The target is a DUF3828 domain-containing protein from Brevundimonas, and the binder is a minibinder of 64 residues.

Target sequence: MRLVALLTTALVTTGCGPAAINTSGEAASDAGVTEQTTAQTGTQPQARAEVEIETFARELYTQMFEDGLAPLDEANRGLWTPEAWAAIEAAWARDPGAISADPLCFCQDPTGMEAGTITARFTGDDAAEAVVALSPAGEPVQVTLRLKRIDDVWRIEDVLDPDGGSFRQALADGRA

Starting binder sequence: MIRFRDFLQAMALGPGATLEEILAYLLERLKTAEGDERKSTEYQIRYTRVFIKMDEKAKRKKAA

Structure prediction before any mutation:
Amino acid sequence: MRLVALLTTALVTTGCGPAAINTSGEAASDAGVTEQTTAQTGTQPQARAEVEIETFARELYTQMFEDGLAPLDEANRGLWTPEAWAAIEAAWARDPGAISADPLCFCQDPTGMEAGTITARFTGDDAAEAVVALSPAGEPVQVTLRLKRIDDVWRIEDVLDPDGGSFRQALADGRA
Amino acid sequence: MIRFRDFLQAMALGPGATLEEILAYLLERLKTAEGDERKSTEYQIRYTRVFIKMDEKAKRKKAA
Repeated sequence: MRLVALLTTALVTTGCGPAAINTSGEAASDAGVTEQTTAQTGTQPQARAEVEIETFARELYTQMFEDGLAPLDEANRGLWTPEAWAAIEAAWARDPGAISADPLCFCQDPTGMEAGTITARFTGDDAAEAVVALSPAGEPVQVTLRLKRIDDVWRIEDVLDPDGGSFRQALADGRA
Repeated sequence: MIRFRDFLQAMALGPGATLEEILAYLLERLKTAEGDERKSTEYQIRYTRVFIKMDEKAKRKKAA
């Protein structure tokens, strides 16, 4: 049940079929090689890593809705990149009350809310996004988690509201 | 939205209400809250405590 349990999967991804290309039927194989080599090795590691991000996001919202996780509690600062946490603290220090809603839902009361579909993609080697469908009061909305991997741990760098507005920018502007 | 009035009532202790006063109000409401009202009250208590901690930390930094 811990987010730490998202660590690493299987190193099973060591490609089992690299030999398909070179051992055989020489000239004729040149034309068909593209299909055989690319299909098996390039796809599975990416798909497994995206499942890791989906699992991270699913477990995060489960902890929020069922276990009472409060992402703005200092005890949970490890959920954030150091820069994002520093922005949270700086915004509050400038203006107590600068943050009036939970940034994981942009809401003041998630009672009855559920996380539906989560769609993840990598945006870089150590960067990913998870689009989370939330269903407050029956109307679905989406938030986007922007994630960075730091020391093999995924952390929240930013959250985008349903209109694409950045929580980090809202903190900087004093309107979070 | 159905809990918005209760949240506003805690906030409507006024601009002069401290987070500690809001917490005390919410703890009293929790004594009789059930179902979704209880979940909403627990959420509000949780965040009120978070905000109290954030205020205390910010005050220590300014005093240092």

Every structure and every effect on binding described here was computed, and nothing has been measured in the laboratory.

## Trial 1: A58G

The first substitution, A58G, replaced a small residue near the end of the binder's helix 3 with glycine. It is predicted to be neutral, so the starting design remained the template. Ala58 had only marginal contact with Trp92 and Ala93 of the target, and Gly58 had no lasting contact at all. Elsewhere, the binder's Lys39 began to pack against the target's Thr111. Ala58 has just a methyl group to lose, which probably explains why its removal mattered so little.

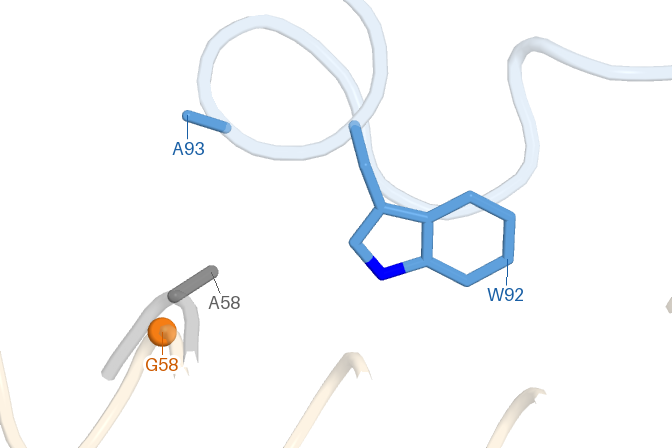
Close-up of A58G, with the old side chain in gray, the new one in orange and the target's Trp92 and Ala93 in blue. In every panel, a dashed line is a polar contact in that particular model; the text goes by what most predictions agree on, which may be fewer bonds.

## Trial 2: V50I

V50I lengthened a hydrophobic side chain in the middle of the binder's helix 3 by one carbon. The substitution is predicted to improve binding, and the design carrying it became the template. Both Val50 and Ile50 packed against the target's Leu72 and Asp73. Around them, the binder's Lys39 gained packing on Thr111, while its Lys53 lost a salt bridge with Asp73. The likely benefit is the extra nonpolar surface that isoleucine offers to Leu72, which seems to have outweighed the lost charge pair.

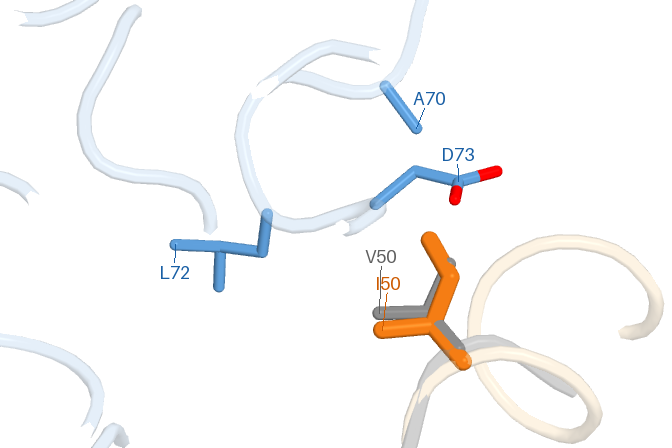
Close-up of V50I with the target's Ala70, Leu72 and Asp73.

## Trial 3: A17S

A17S put a small polar residue into a binder loop that follows helix 1. Predicted affinity is essentially unchanged, and the template stayed as it was. Neither Ala17 nor Ser17 had any lasting contact with the target, and no other contact changed. A swap between two small side chains away from the interface would be expected to have little effect on binding.

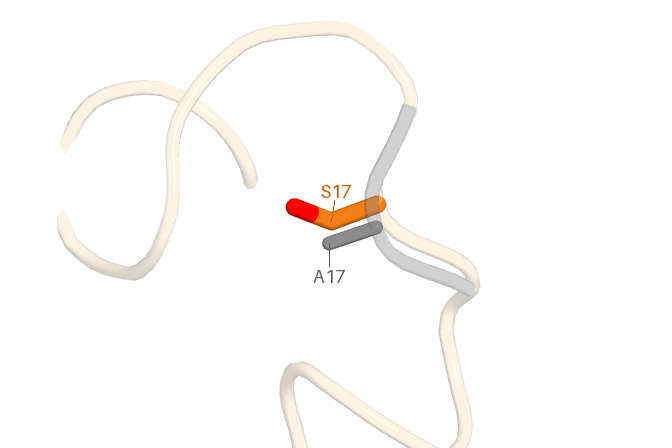
Close-up of A17S, where no target residue is close enough to be drawn.

## Trial 4: F7M

In F7M, a flexible thioether side chain took the place of an aromatic ring on the binder's helix 1. The substitution is predicted to be deleterious, and the template was kept. Phe7 packed against the target's Gln108, and Met7 did the same, with no other contact altered. The list of contacts therefore doesn't account for the loss. One possibility is that a flat, rigid ring covers Gln108 better than a flexible chain does.

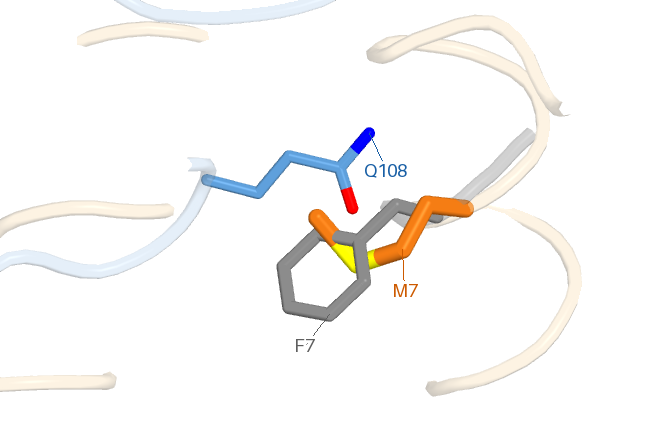
Close-up of F7M with the target's Gln108.

## Trial 5: F51W

F51W exchanged one aromatic residue for a larger one on the binder's helix 3. Predicted affinity is lower, so Phe51 was retained. Both side chains packed against the target's Trp92. The tryptophan design even gained contacts elsewhere: the binder's Arg5 packed on Gly97, and its Tyr43 formed a hydrogen bond with Asp102. Against that, the binder's Ser40 lost its side-chain hydrogen bond to Thr111. The bulkier indole may simply fit less well beside Trp92.

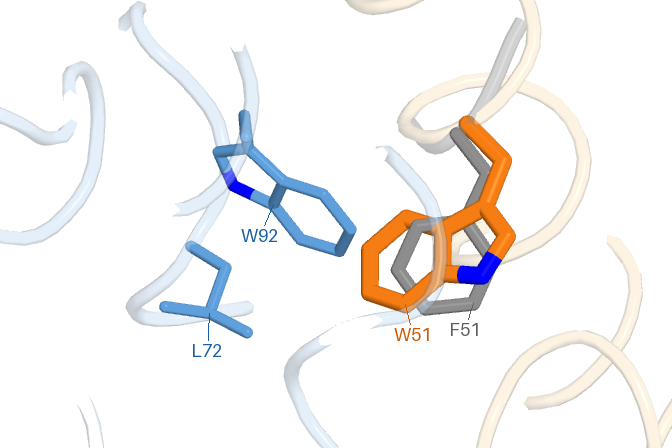
Close-up of F51W with the target's Leu72 and Trp92.

## Trial 6: F4L

F4L replaced an aromatic residue at the start of the binder's helix 1 with a smaller aliphatic one. This is predicted to impair binding, and the template did not change. Phe4 packed against the target's Ser100, Ala101 and Gln108, and Leu4 still touched all three. It also gained a backbone-to-backbone hydrogen bond with Ile99, while the binder's Lys53 regained its salt bridge with Asp73. Despite these gains the design fared worse, perhaps because leucine lacks the broad face of the phenyl ring.

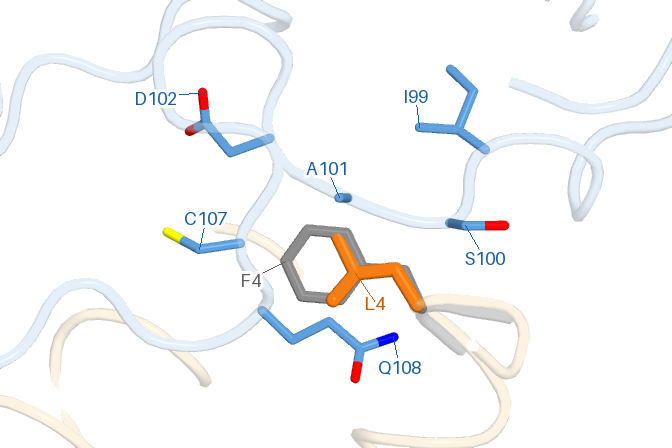
Close-up of F4L with the target's Ile99, Ser100, Ala101, Asp102, Cys107 and Gln108.

## Trial 7: S40N

S40N introduced a larger polar side chain on the binder's helix 3. The substitution is predicted to be strongly deleterious, and Ser40 stayed in the template. Ser40 made hydrogen bonds to the target's Asp109 and Thr111, and its backbone made a further one to Thr111. Asn40 kept only a hydrogen bond to Thr111. The binder's Asp36 and Lys39 also stopped packing on that threonine. Asparagine can form hydrogen bonds too, so its greater size is the likelier problem in what appears to be a tight spot.

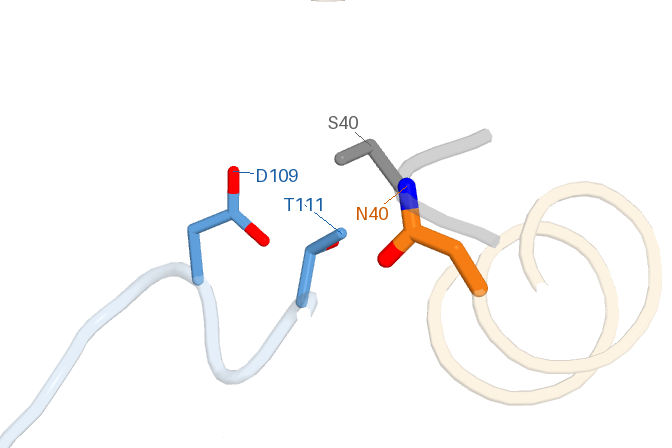
Close-up of S40N with the target's Asp109 and Thr111.

## Trial 8: K39E

K39E reversed the charge of a residue on the binder's helix 3, next to Ser40. It is predicted to make no real difference, and the template was left alone. Lys39 packed against the target's Thr111, as did Glu39. Farther away, the binder's Arg3 gained a hydrogen bond to the backbone of Gly97. Thr111 is uncharged, which fits with the sign of the charge at position 39 counting for little.

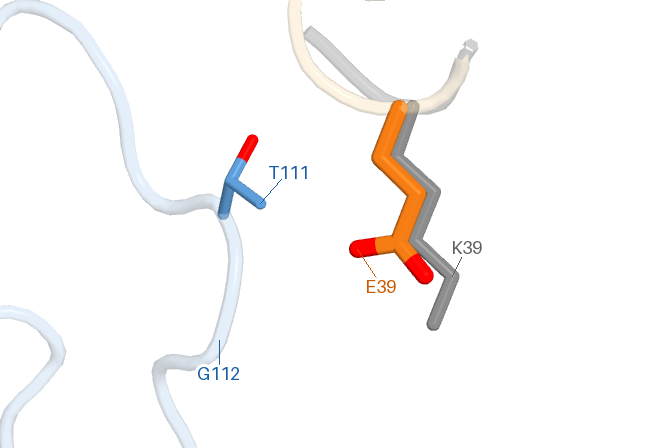
Close-up of K39E with the target's Thr111 and Gly112.

## Trial 9: D36Y

With D36Y, a large aromatic side chain replaced a short acidic one on the binder's helix 3. Binding is predicted to be weaker, and Asp36 was kept. Both Asp36 and Tyr36 packed against the target's Thr111, but the binder's Ser40 lost its side-chain hydrogen bond to that same threonine. Tyrosine's bulk may disturb this polar corner of the interface, though the contacts alone don't prove it.

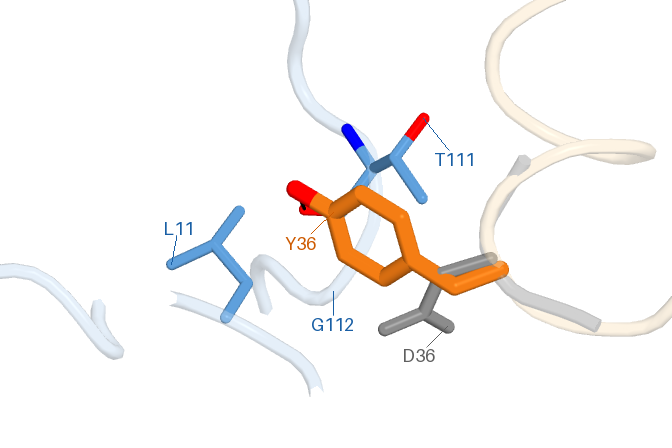
Close-up of D36Y, the old binder laid onto the new pose, with the target's Leu11, Thr111 and Gly112.

## Trial 10: D36L

D36L tested the same position with a nonpolar side chain of medium size. The substitution is predicted to be deleterious, so the template still carried Asp36. Leu36 packed on the target's Thr111 just as Asp36 had. Nearby, the binder's Lys39 no longer packed on Thr111, and Ser40 again lost its side-chain hydrogen bond there. Leucine and tyrosine both lack the acid's negative charge, and that loss may be what the two variants have in common.

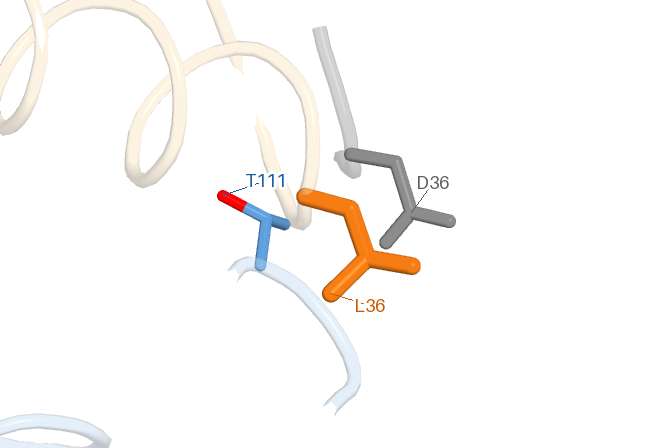
Close-up of D36L with the target's Thr111.

## Trial 11: I50A

I50A cut back the isoleucine now present at position 50 of the binder to a methyl group. It is predicted to impair binding, and Ile50 was retained. Ile50 packed against the target's Leu72 and Asp73, whereas Ala50 reached only Asp73. The binder's Arg46 also lost its packing on Ala70. New contacts appeared around helix 1: Phe4 formed a backbone-to-backbone hydrogen bond with Ile99 and packed on Asp102, and Arg5 packed on Gly97. These evidently did not compensate for the nonpolar contact lost at Leu72.

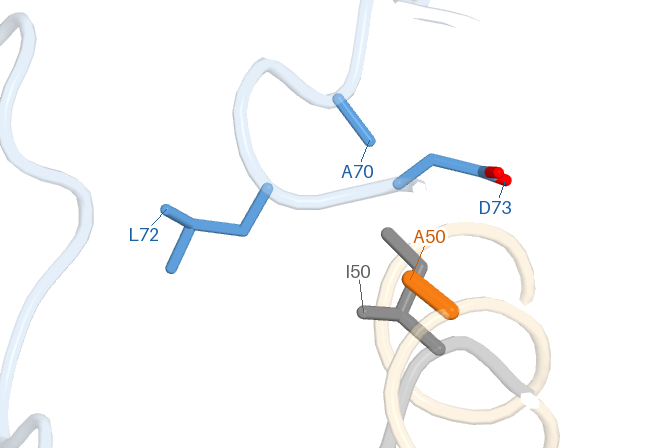
Close-up of I50A with the target's Ala70, Leu72 and Asp73.

## Trial 12: K39T

K39T put a short, uncharged side chain at position 39 of the binder. Like the acidic variant there, it is predicted to be neutral, and the template was unchanged. Thr39 still packed against the target's Thr111. The binder's Arg3 gained a hydrogen bond to the backbone of Gly97 and its Tyr43 gained one to Asp102, while Ser40 lost its side-chain hydrogen bond to Thr111. The site apparently accepts side chains of quite different length and charge.

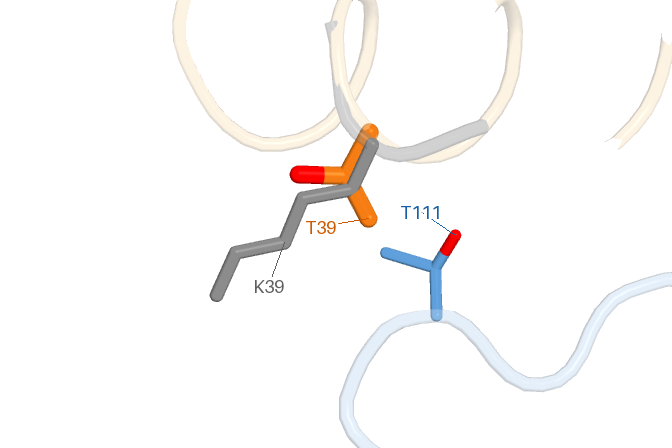
Close-up of K39T with the target's Thr111.

## Trial 13: I50F

I50F placed an aromatic ring at position 50 of the binder. Predicted affinity is much lower, and Ile50 stayed. Phe50 kept its packing on the target's Leu72 but lost Asp73. Other binder residues lost contacts as well: Lys39 and Ser40 with Thr111, and Tyr47 with Ala70. Since Phe50 is also hydrophobic, its size and shape are the probable cause, with the ring too bulky for the space that isoleucine fills.

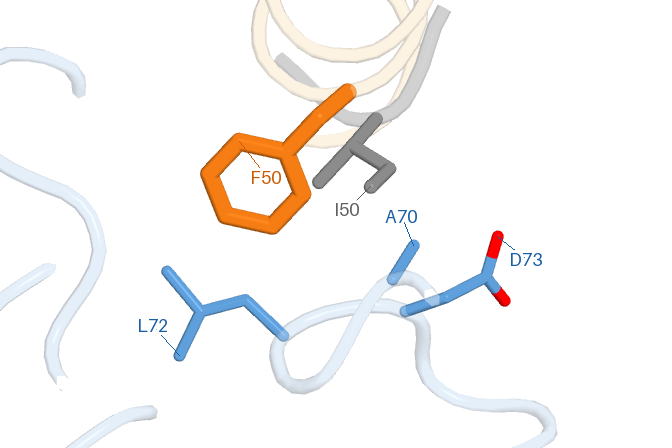
Close-up of I50F with the target's Ala70, Leu72 and Asp73.

## Trial 14: F7Y

F7Y added a hydroxyl group to the aromatic ring at position 7 on the binder's helix 1. The substitution is predicted to be beneficial, and the template now carried both Ile50 and Tyr7. Tyr7 packed against the target's Gln108, as Phe7 had, and the binder's Arg3 gained a hydrogen bond to the backbone of Gly97. Tyrosine keeps the ring and adds a polar group, which may suit the polar Gln108, although no new hydrogen bond from Tyr7 itself was seen.

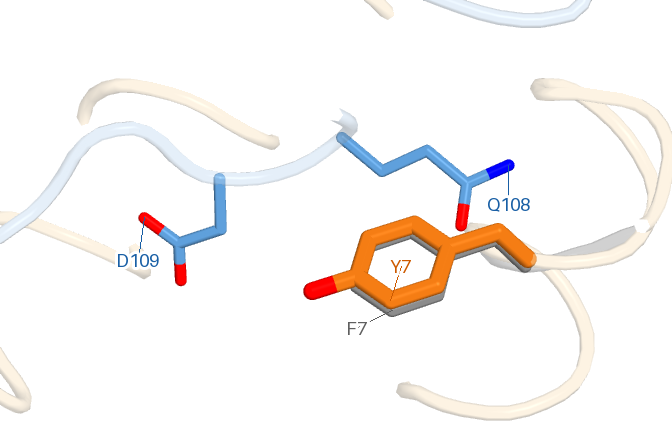
Close-up of F7Y with the target's Gln108 and Asp109.

## Trial 15: D55N

D55N swapped an acid for its neutral amide on the binder's helix 3. It is predicted to be deleterious, and Asp55 was kept. Both Asp55 and Asn55 formed a hydrogen bond with the target's Trp92. Two other binder residues lost hydrogen bonds to the target's backbone: Arg3 at Gly97 and Lys62 at Ala93. The negative charge may matter at position 55, since the hydrogen bond survived without it.

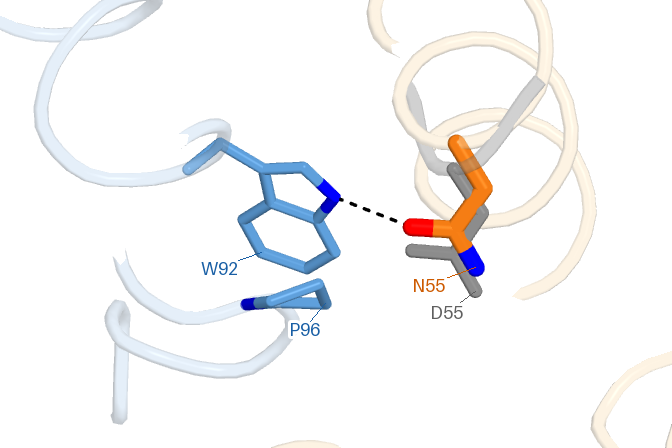
Close-up of D55N with the target's Trp92 and Pro96.

## Trial 16: R5L

R5L removed a long, positively charged side chain from the binder's helix 1. Binding is predicted to suffer, and Arg5 remained in the template. Arg5 had only slight contact with the target's Trp92, Pro96 and Gly97, and Leu5 had none that lasted. So few contacts explain the result only in part; losing the arginine's reach and charge may both contribute.

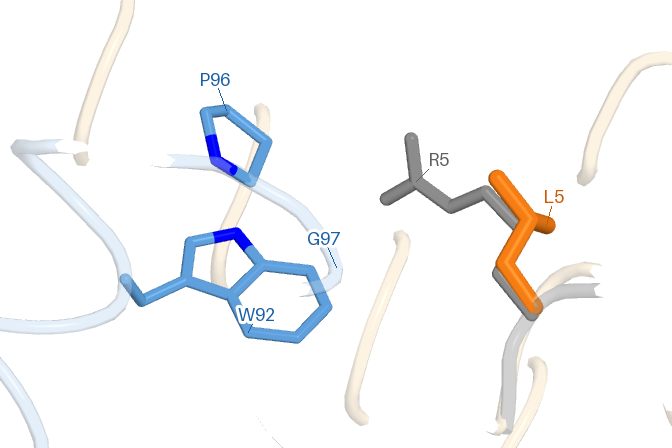
Close-up of R5L with the target's Trp92, Pro96 and Gly97.

## Trial 17: R3W

R3W replaced a charged residue in the loop at the start of the binder with a large aromatic one. The substitution is predicted to be deleterious, so Arg3 stayed. Arg3 made a salt bridge with the target's Asp95, and it both packed on Gly97 and formed a hydrogen bond to its backbone. Trp3 packed instead on Ala98, Ser100 and Arg175. The binder's Phe4 gained a backbone-to-backbone hydrogen bond with Ile99, but its Lys57 lost its packing on Glu89. Tryptophan has no charge to pair with Asp95, which is probably the main cost.

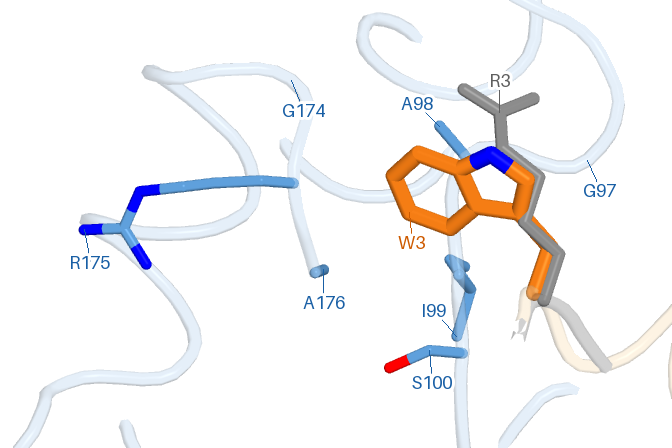
Close-up of R3W with the target's Gly97, Ala98, Ile99, Ser100, Gly174, Arg175 and Ala176.

## The best design

The best design is the starting binder with V50I/F7Y. Its predicted affinity is much higher than that of the starting design, and its interface was modelled with confidence.

Final binder sequence: MIRFRDYLQAMALGPGATLEEILAYLLERLKTAEGDERKSTEYQIRYTRIFIKMDEKAKRKKAA

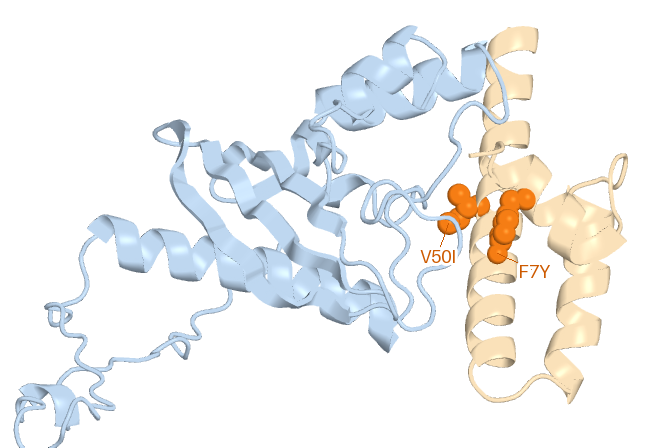
The whole final complex, with the target in pale blue, the binder in pale orange and the side chains that differ from the start as orange spheres.

## What this target wants from a binder

The predictions favor a binder that lays helix 3 along the target, with helix 1 and the loop before it covering a second patch.

At position 50, facing Leu72 and Asp73, they favor a branched aliphatic side chain. Isoleucine was better than valine, alanine was too small, and phenylalanine was much worse. At position 51, against Trp92, phenylalanine was preferred to the larger tryptophan.

Aromatic rings are favored on helix 1. Position 7, against Gln108, did best with tyrosine, then phenylalanine, and methionine was worse. Position 4, near Ser100, Ala101 and Gln108, preferred phenylalanine to leucine.

Around Thr111 and Asp109, the binder needs a small, polar residue at position 40, where serine far outperformed asparagine. Aspartate is favored at position 36 over both tyrosine and leucine. Position 39 is permissive, so it is a reasonable place to adjust other properties.

Charge also appears to matter. Arginine is favored at position 3, where it can pair with Asp95, and at position 5, though the reason there is less clear. Aspartate is preferred to asparagine at position 55, beside Trp92.

Several other binder residues contact the target in the final model but were never varied: Tyr43, Arg46, Tyr47, Met54, Lys57 and Lys62. Keeping them is prudent, but their importance is untested.

The main things to avoid are added bulk at positions 40, 50 and 51, and the loss of charge at positions 3, 36 and 55. Contact lists need caution too: several substitutions kept or even gained contacts and were still predicted to bind less well.